One tryptophan dominates the first half of this site. It sits on a helix of the target, and the starting binder closes on it from two directions, with side chains from its first and third helices. A broad, flat, greasy ring like that offers a binder a great deal of surface, but it is only one end of a long interface. Farther along come more aromatic residues, several lysines and arginines, and a few acidic groups, and each asks for something different.

The target was an N-acetylmuramidase domain-containing protein from Alphaproteobacteria; enzymes of this name cut the sugar chains of bacterial cell walls. The binder was a small three-helix protein. Every structure and every outcome here was computed; nothing was measured in a laboratory.

Target sequence: MGARGLLTAPVGKGRRAANRPADVRTVQHLFNAIDDRAARPENGRSDAALVERINRFQREVLRYPHPDGRVDPEGRTLQMLLARAGERMRARRPAPPADADDSWTSWAQGQLAELQRAMAGAWSSLFADRSRERRVSAPSPAGRTAGKSATPAAPAPAASGGAARKLTDRDYIDAAARLGRDIDPLLVRALATVESGGRSGFGADGLPKIAFEGHWFRKLTKKRYDETHPLLSYPYKTKAGWQWQKNNKDHATAWRTLREAMALDADAALQSTSWGMCQVLGANYWKCGYKDVFAFVEAMKAGERGQLEAFVGYCLKTPGMVSALRRKDFTGMARAYNGDDYGTYDKQFAREYKALGGKV

Starting binder: SEARRRVFEQLLEILEDAASDLALLQPRAGERAFRAIERYREEVERIDEMSEEELTELFNRGMRLATRIHDRAIREAEALLRQ

The two are predicted to dock like this:
């Protein structure tokens, strides 16, 4: 349920209200959403103004004759706050332009409409071709198998058990062979090590490390849950995004968040989550070579070898990557993997390769 | 004005959708696009202090950013179709 676990302790008035800063920020945010931006800082400090706002909400919305000024973790006040915040976020959709700015605004809106038509047309052309191909023939160019489930199979599952199984030299030899001829296994190891920061893709509980990406959940569910589950469905924020920080503060919390999102839409929730040692977004399952996100997740859960195999599949689908690996072109690797703004990744790859005993 | 702000919010939605599409095809490029959009949003917060010429320049920069992100996503998709 969307409200479960949103607060860890009560917020507001009295000794029972622990007023933990993260919980207070959550309540402040919900009231700011309701109060049309006439707002209080989301600073994590409960004060008399917040308590009075809770009292007013309880009196006017919940019709309590004797408000207690407290928002309890599983209480009706919190449930109603979530419902009303959702209603107000939805009601803030833009109004039609005012006549006072007609000429500039009309010009700009025309430009936006032209841009959107051009963008939609380009995508529609690509999508229509793939739709026709799927309806007429086998779904994969590589095979004549039926349906979407006929894409190349995920790598064979490793034994269950998660993080207990460390990657071996053989795993990297197999990965290099899969990438192609003349690929040095030490290069593959260097690349994977830089991408993982040298850390395991599993928590102590044997589950993959994850991060829930609520802006992806919003996109994939078409904003359906913005009003009812604002912690799970919200616009993109790169930093200081309090929802992302709350959802992903630790391993257990990230998994609880994912399970809550799965109760709403399992496919979208799994696609909206970054998985494993390389933090691959589930929506990119197809790039890693899996038929659907469920097959991808099984590979992520199978062990570090499964996570490495997904990473290899990603590299195979990254234009220019295999060629750069074959040539030991560290700049080419960084550009292929990270784009033109690759920062110091070329140097990081080369440094790690040398540290592993590799020769340029 | 409120109407001008709504125009820029529409442009920001277009930018975010384009960056999301790019991220499906090239996650790192998508991440860079999201960061560029965040910087652009910071400028949009100051539009009430801008002349009409400054607004037009800002708007045109956002349009070019959207075009660049979209064109990159199309190229990534086309490259995959050729494999």
């Amino acid at each position: 349920m969307g409200a479960r676990g949103l607060l860890t302790a009560p917020v507001g008035k009295g000794r029972r209200a622990a007023n933990r800063p993260a919980d207070v920020r959550t309540v402040q945010h919900l009231f700011n959403a309701i109060d049309d931006r006439a707002a209080r800082p989301e600073n994590g400090r409960s004060d008399a103004a917040l308590v009075e706002r809770i009292n007013r909400f309880q009196r006017e919305v919940l019709r309590y004759p004797h408000p207690d000024g407290r928002v309890d973790p599983e209480g009706r006040t919190l449930q109603m706050l979530l419902a009303r915040a959702g209603e107000r976020m939805r009601a803030r959709r833009p109004a039609p332009p005012a006549d006072a700015d007609d000429s500039w605004t009309s010009w700009a809106q025309g430009q936006l409409a032209e841009l959107q038509r051009a963008m939609a047309g380009a995508w529609s052309s690509l999508f229509a071709d793939r739709s026709r191909e799927r309806r007429v023939s086998a779904p994969s160019p590589a095979g004549r198998t039926a349906g979407k489930s006929a894409t190349p199979a995920a790598p064979a599952p490793a034994a269950s058990g998660g993080a207990a199984r460390k990657l071996t030299d053989r795993d990297y030899i197999d990965a290099a062979a899969r990438l192609g001829r003349d690929i040095d296994p030490l290069l593959v190891r260097a690349l994977a090590t830089v991408e993982s920061g040298g850390r395991s893709g599993f928590g102590a509980d044997g589950l993959p490390k994850i991060a829930f990406e609520g802006h992806w959940f919003r996109k994939l569910t078409k904003k359906r849950y913005d009003e009812t589950h604002p912690l799970l469905s919200y616009p993109y924020k790169t930093k200081a995004g309090w929802q992302w920080q709350k959802n992903n503060k630790d391993h257990a919390t990230a998994w609880r968040t994912l399970r809550e999102a799965m109760a709403l839409d399992a496919d979208a929730a799994l696609q909206s989550t970054s998985w494993g040692m390389c933090q691959v977004l589930g929506a990119n399952y197809w790039k890693c070579g899996y038929k659907d996100v469920f097959a991808f997740v099984e590979a992520m859960k199978a062990g570090e070898r499964g996570q490495l195999e997904a990473f290899v599949g990603y590299c195979l689908k990254t234009p220019g990557m295999v060629s750069a690996l074959r040539r030991k072109d560290f700049t080419g690797m960084a550009r292929a993997y990270n784009g033109d703004d690759y920062g110091t990744y070329d140097k990081q790859f080369a440094r790690e390769y040398k540290a592993l005993g590799g020769k340029v | 004005s409120e109407a001008r702000r709504r125009v820029f919010e529409q442009l920001l939605e277009i930018l975010e959708d384009a960056a999301s599409d790019l991220a499906l095809l090239q996650p790192r490029a998508g991440e860079r696009a999201f960061r560029a959009i965040e910087r652009y949003r910071e400028e949009v917060e100051r539009i009430d202090e801008m002349s009409e010429e400054e607004l037009t320049e800002l708007f045109n920069r956002g349009m070019r950013l959207a075009t660049r992100i979209h064109d990159r996503a199309i190229r990534e998709a086309e490259a995959l179709l050729r494999q």

The opening tryptophan was the target's W104. In the starting model, the binder's R4, V7 and F8 met it from helix 1, and L55, T56 and F59 from helix 3. A second target tryptophan, W123, lay against the binder's H70, A73, I74 and A77. Charge pairs framed the site: binder E13 with target K223, D17 with K219, R28 with E195, and R32 with D341. This starting design was the first template, and each trial was compared with the best design up to that point.

## Trial 1: E38→V + N60→D

Binder E38, on helix 2, hydrogen-bonded to target T238 and lay against it. N60, on helix 3, came only loosely near W107. The substitutions were E38→V and N60→D.

The pair was predicted to bind about as well as the template, which stayed unchanged. V38 gave up the hydrogen bond but rested against Y236, K237 and T238, while D60 was no better engaged than N60. Broader nonpolar contact at position 38 may have offset the lost polar one.

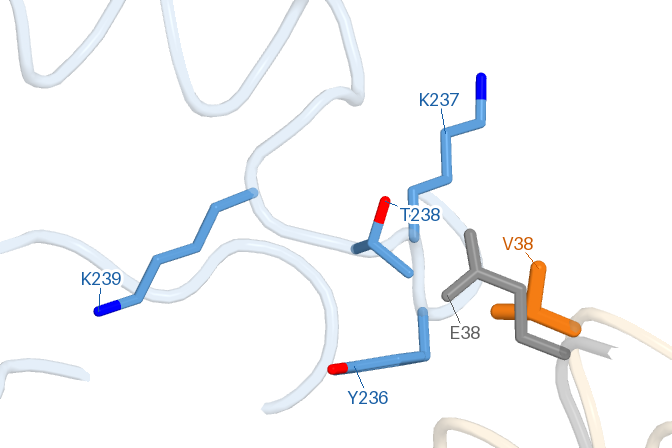
E38→V on the binder, old side chain gray and new one orange, with target residues Y236, K237, T238 and K239 in blue. Throughout, dashed lines are the polar contacts of just the one model drawn; the text counts only contacts that most of the models share.

## Trial 2: F34→Y + A73→S + Q83→N

Three binder positions changed together. F34, on helix 2, lay against target Y236; A73, on helix 3, sat on W123; and Q83, at the chain's end, hovered near L316, K317 and P319 without settling. They became Y34, S73 and N83.

In silico, this version was level with the template, so none of the three was carried forward. Y34 kept its contact with Y236 and reached H215, S73 stayed on W123, and the side chain of N83 hydrogen-bonded to the backbone of L316. These were small changes in size and polarity, which probably explains the small effect.

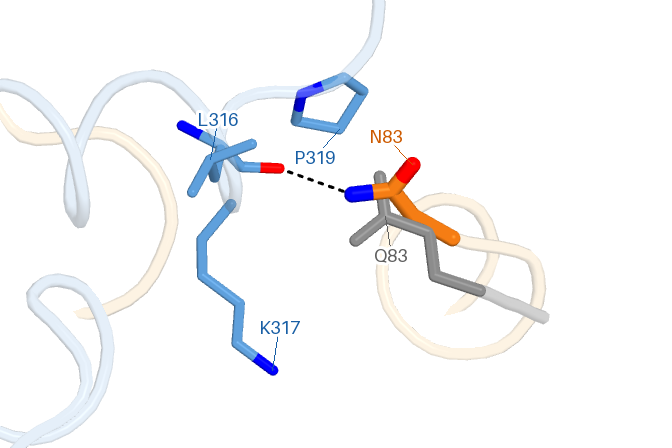
Q83→N at the end of the binder, with target residues L316, K317 and P319.

## Trial 3: R4→Y + A23→S

Both substitutions fell on helix 1. R4 lay against target D101 and W104 and formed a salt bridge with D101. A23 packed against W216. The new residues were Y4 and S23.

The double substitution was expected neither to help nor to hurt, and the starting design remained the template. Y4 still covered W104 but lost D101, while S23 had only a loose approach to W216 and N284. An aromatic ring on W104 may have made up for the missing charge pair.

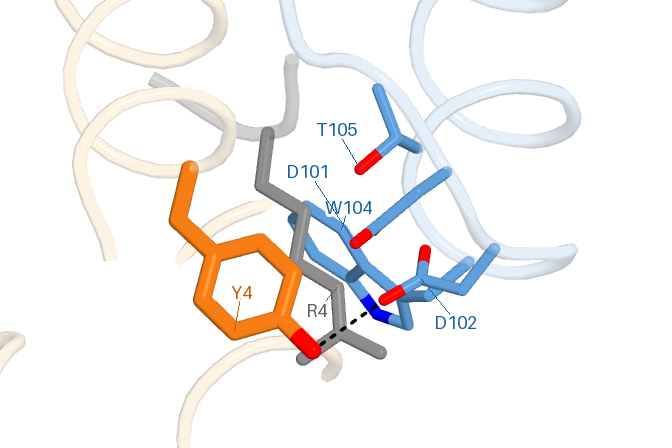
R4→Y on helix 1 of the binder, with target residues D101, D102, W104 and T105.

## Trial 4: D17→E + L25→Y + Q83→E

D17, on helix 1, formed a salt bridge with target K219. L25, at the end of the same helix, packed on W286, and its backbone hydrogen-bonded to K287. Q83 was still loosely placed near L316, K317 and P319. The substitutions were D17→E, L25→Y and Q83→E.

This version outperformed the template in silico, and all three substitutions were carried forward. E17 kept the salt bridge with K219. Y25 touched W123, P141 and W286, and its side chain hydrogen-bonded to the backbone of P139. E83 packed on P319 and hydrogen-bonded to the backbone of G320. Tyrosine's larger, aromatic and partly polar side chain plausibly suited this pocket, but the trial did not separate its share from the others.

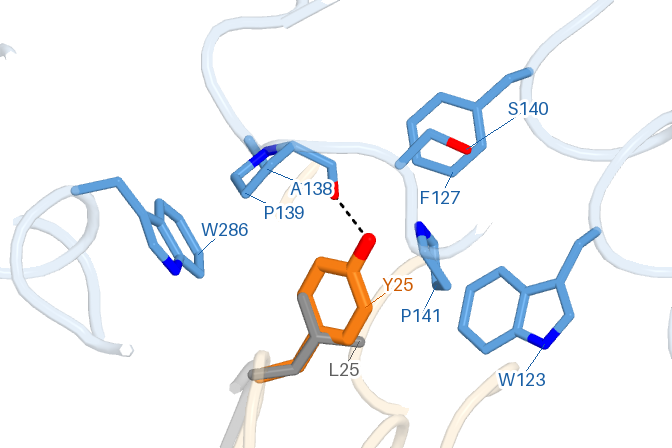
L25→Y on helix 1 of the binder, with target residues W123, F127, A138, P139, S140, P141 and W286.

## Trial 5: I14→S + Y25→L + E83→Q

In the new template, I14 on helix 1 nestled among target L112, L115, Q116 and M119. Y25 and E83 had the contacts just described. This trial returned those two positions to leucine and glutamine and added I14→S.

The result was predicted to bind worse, and the template was kept. S14 retained only a hydrogen bond to Q116. L25 lost its side-chain contacts with W123, P141 and W286, though its backbone still bonded to K287. Q83 hydrogen-bonded to the backbone of L316. The likely cost was lost nonpolar contact at positions 14 and 25, in proportions that cannot be told apart.

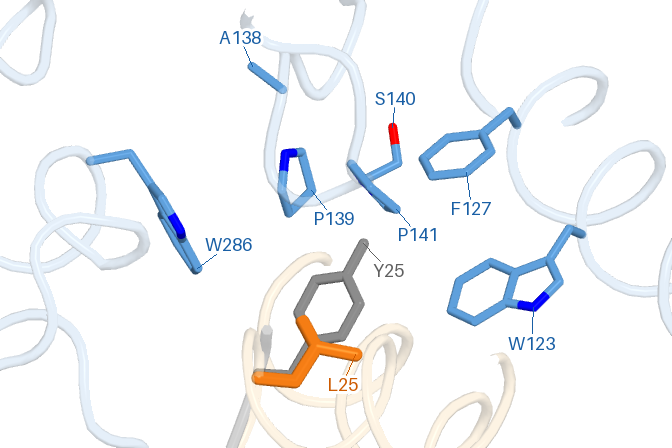
Y25→L on the binder, with target residues W123, F127, A138, P139, S140, P141 and W286.

## Trial 6: R41→L + R72→N

R41, on helix 2, hydrogen-bonded through its side chain to the backbone of target Y236. R72, on helix 3, only grazed G339 and D340. They were replaced by leucine and asparagine.

The double substitution scored above the template and became the new one, with both changes retained. L41 lay against K237, while N72 had no lasting contact with the target. Removing a positive charge beside K237 may have helped, although the contacts do not show what R72→N contributed.

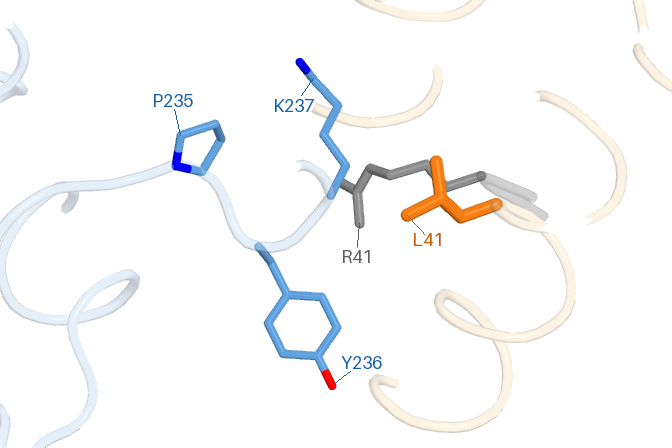
R41→L on helix 2 of the binder, with target residues P235, Y236 and K237.

## Trial 7: F8→A + E16→R + R32→E

F8, on helix 1, covered target W104. E16 lay against Y236 and hydrogen-bonded to its backbone. R32, on helix 2, formed a salt bridge with D341 and hydrogen-bonded to the backbones of N338 and D341. The substitutions were F8→A, E16→R and R32→E.

This combination was predicted to bind far worse and was dropped. The binder moved to a different pose, and none of the three new side chains held a steady contact. One probable factor was charge, since E32 would have faced the acidic D341, but the loss of F8's ring cannot be separated from it.

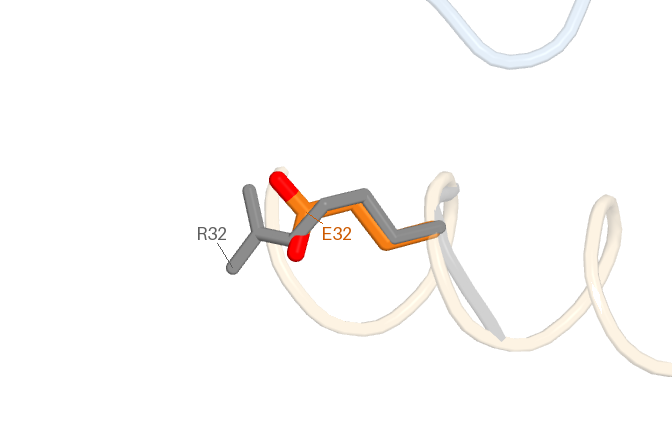
R32→E, with the old binder laid onto the new pose; no target residue is close enough to be drawn.

## Trial 8: R28→Y + M63→Y

R28, on helix 2, was well connected: a salt bridge with target E195, hydrogen bonds to N338 and Y345, and packing against Y337 and N338. M63, on helix 3, rested on Q111 and L115. Both became tyrosine.

The new version underperformed the template in silico, so R28 and M63 stayed. Y28 still packed on Y337 and N338 and hydrogen-bonded to E195, and Y63 touched the same residues as M63. Tyrosine has no positive charge to pair with E195, which may account for part of the loss.

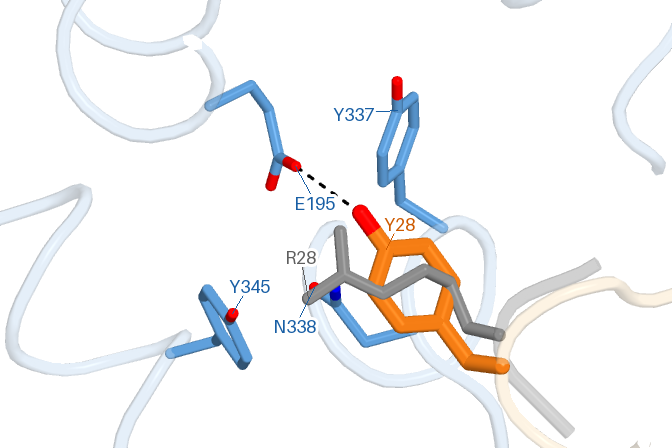
R28→Y on helix 2 of the binder, with target residues E195, Y337, N338 and Y345.

## Trial 9: R32→T + E83→Y

Position 32 returned, this time as threonine, so the salt bridge with D341 was again at stake. E83, which packed on P319, became tyrosine.

Predicted binding was essentially unchanged, and the template stood. T32 made only a glancing approach to D341. Y83 spread over K317, T318 and P319, and its side chain hydrogen-bonded to the backbone of L316. Gains at the chain's end may have balanced the losses at position 32.

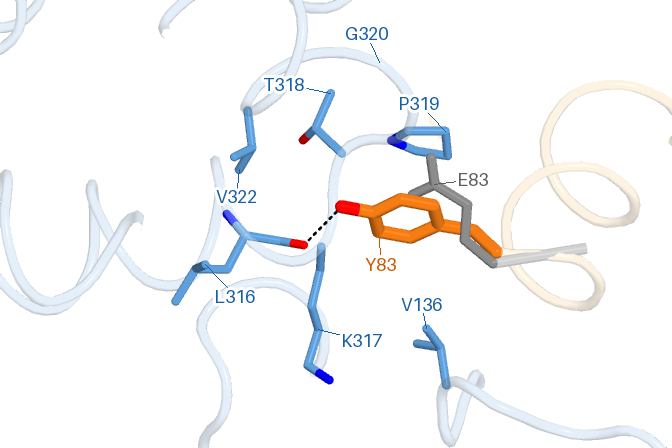
E83→Y at the end of the binder, with target residues V136, L316, K317, T318, P319, G320 and V322.

## Trial 10: E13→Y + A73→V

E13, on helix 1, held target K223 in a salt bridge. A73, on helix 3, packed on W123. They became tyrosine and valine.

This pair was expected to hurt badly, and neither change was kept. The pose shifted: Y13 lay against R92, V73 remained on W123, and the salt bridge between E17 and K219 disappeared. Tyrosine cannot replace glutamate's negative charge opposite K223, a likely contributor to the loss.

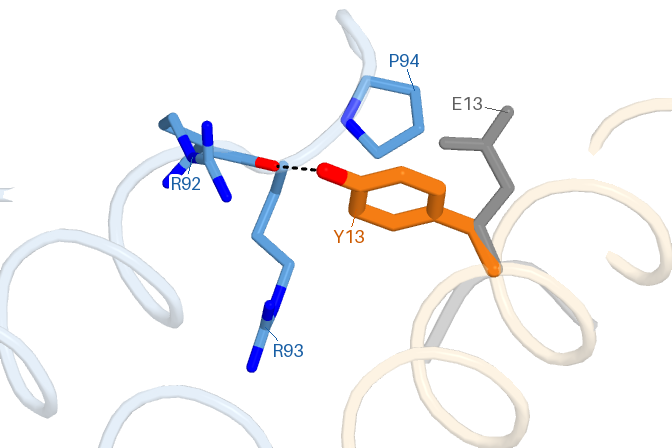
E13→Y, with the old binder laid onto the new pose and target residues R92, R93 and P94.

## Trial 11: I14→V + Q26→N

I14 again had its place among L112, L115, Q116 and M119. Q26, in the loop between helices 1 and 2, hydrogen-bonded through its side chain to the backbones of target A336 and Y337. The substitutions were I14→V and Q26→N.

The variant scored far below the template, which was retained. V14 kept Q116 and M119 but lost both leucines, and N26 came only loosely near Y337 and G339. Both new side chains were shorter, which fits the lost contacts, though the trial could not say which mattered more.

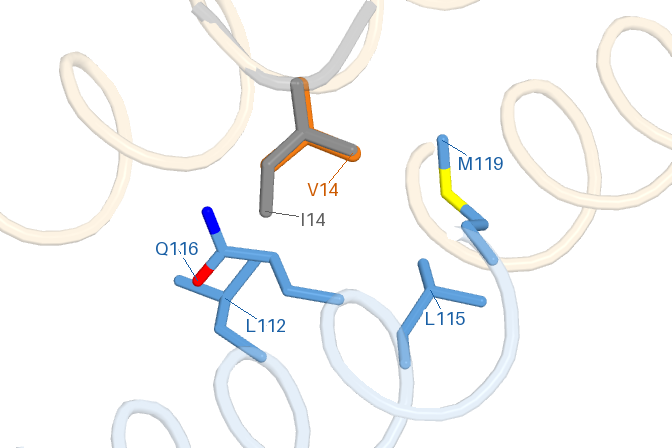
I14→V on helix 1 of the binder, with target residues L112, L115, Q116 and M119.

## Trial 12: Q26→W + M63→H

The same loop glutamine was replaced by tryptophan, and M63, still resting on Q111 and L115, by histidine.

Predicted binding fell sharply, and the template did not change. The pose shifted, W26 found no stable contact, and H63 kept only L115. The salt bridges from E13 and E17 were lost as well. Tryptophan was probably too bulky for the place glutamine had occupied, but M63→H may share the blame.

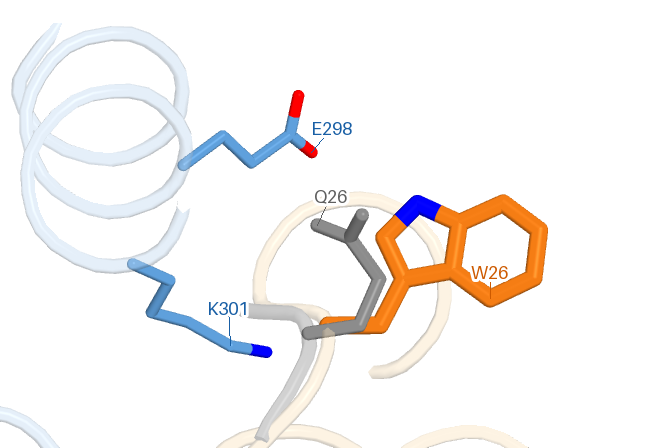
Q26→W, with the old binder laid onto the new pose and target residues E298 and K301.

## Trial 13: R4→N + E83→L

R4 still packed on target D101 and W104 and paired with D101. E83 lay against P319. They became asparagine and leucine.

This version was predicted to bind better, and both substitutions entered the template. N4 kept W104 but gave up D101, while L83 packed on K317 and P319. Leucine's nonpolar side chain plausibly suited the proline and the carbon chain of the lysine, though R4→N came with it.

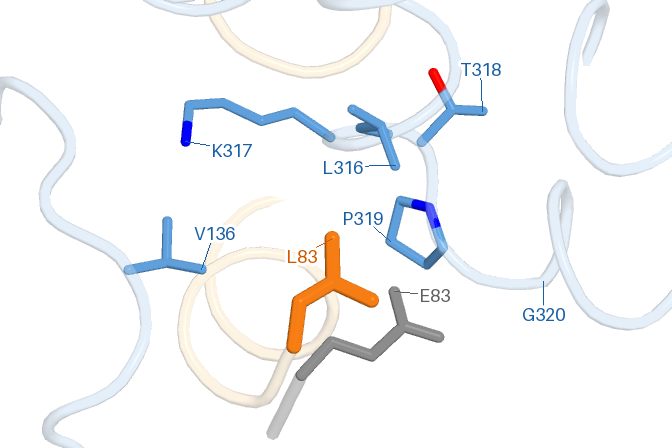
E83→L at the end of the binder, with target residues V136, L316, K317, T318, P319 and G320.

## Trial 14: N4→Y + E13→L

N4 rested on target W104, and E13 held its salt bridge with K223. The substitutions were N4→Y and E13→L.

The pair underperformed the template by a wide margin in silico and was not adopted. Y4 packed on D101 and W104 and hydrogen-bonded to D101, but L13 only skimmed K223. Farther along helix 1, L24 lost contacts with P139 and W286. The missing charge at position 13 is the likelier cause, since Y4 gained contacts, but the two were never tested apart.

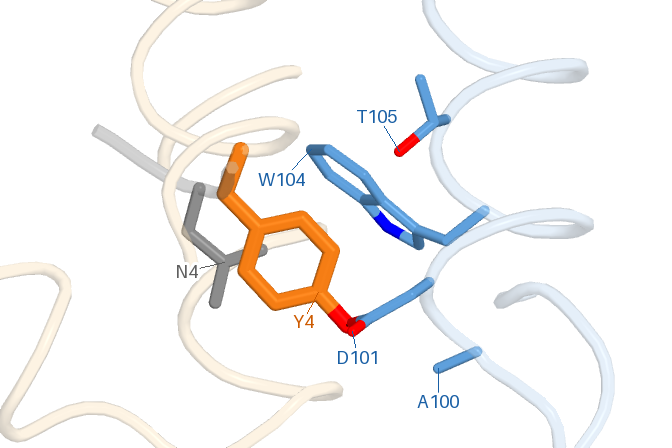
N4→Y on helix 1 of the binder, with target residues A100, D101, W104 and T105.

## The final design

The best design overall was the one from trial 13, predicted to bind far better than the starting binder. It carried R4→N, D17→E, L25→Y, R41→L, R72→N and E83→L.

Final binder: SEANRRVFEQLLEILEEAASDLALYQPRAGERAFRAIERYLEEVERIDEMSEEELTELFNRGMRLATRIHDNAIREAEALLRL

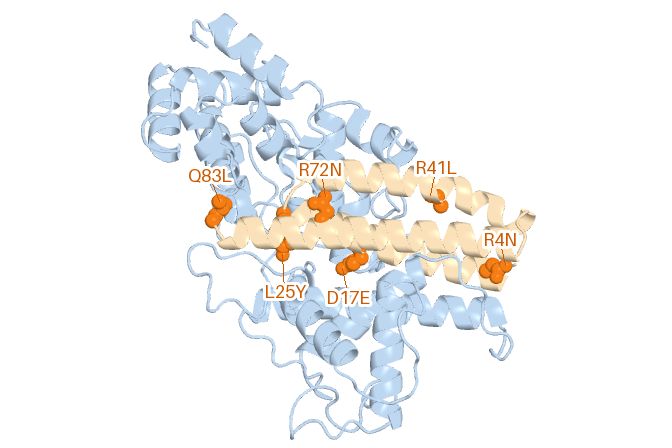
The whole final complex, target in pale blue and binder in pale orange, with the side chains that differ from the start shown as orange spheres.

## What this target wants from a binder

The predictions favor nonpolar side chains along the target's tryptophan-rich helix. In the final model, F8, L55 and F59 cover W104, while I14 reaches L112, Q116 and M119. Both serine and valine at position 14 appeared in losing combinations, so isoleucine is the safer choice. Position 4 looks more forgiving: arginine, asparagine and tyrosine all kept contact with W104.

At position 25, tyrosine is favored for its reach to W123, P141 and W286, although its benefit was never isolated. At position 83, leucine appeared in the best design, and several other residues were tolerated.

The charged positions call for matching partners: glutamate at 13 for K223, glutamate at 17 for K219, and arginine at 28 for E195. Replacing E13 went badly twice, each time alongside another change. At position 32, threonine was tolerated in combination, but an acidic residue facing D341 is best avoided. Q26 also deserves protection, since a shorter and a much larger replacement both accompanied large predicted losses.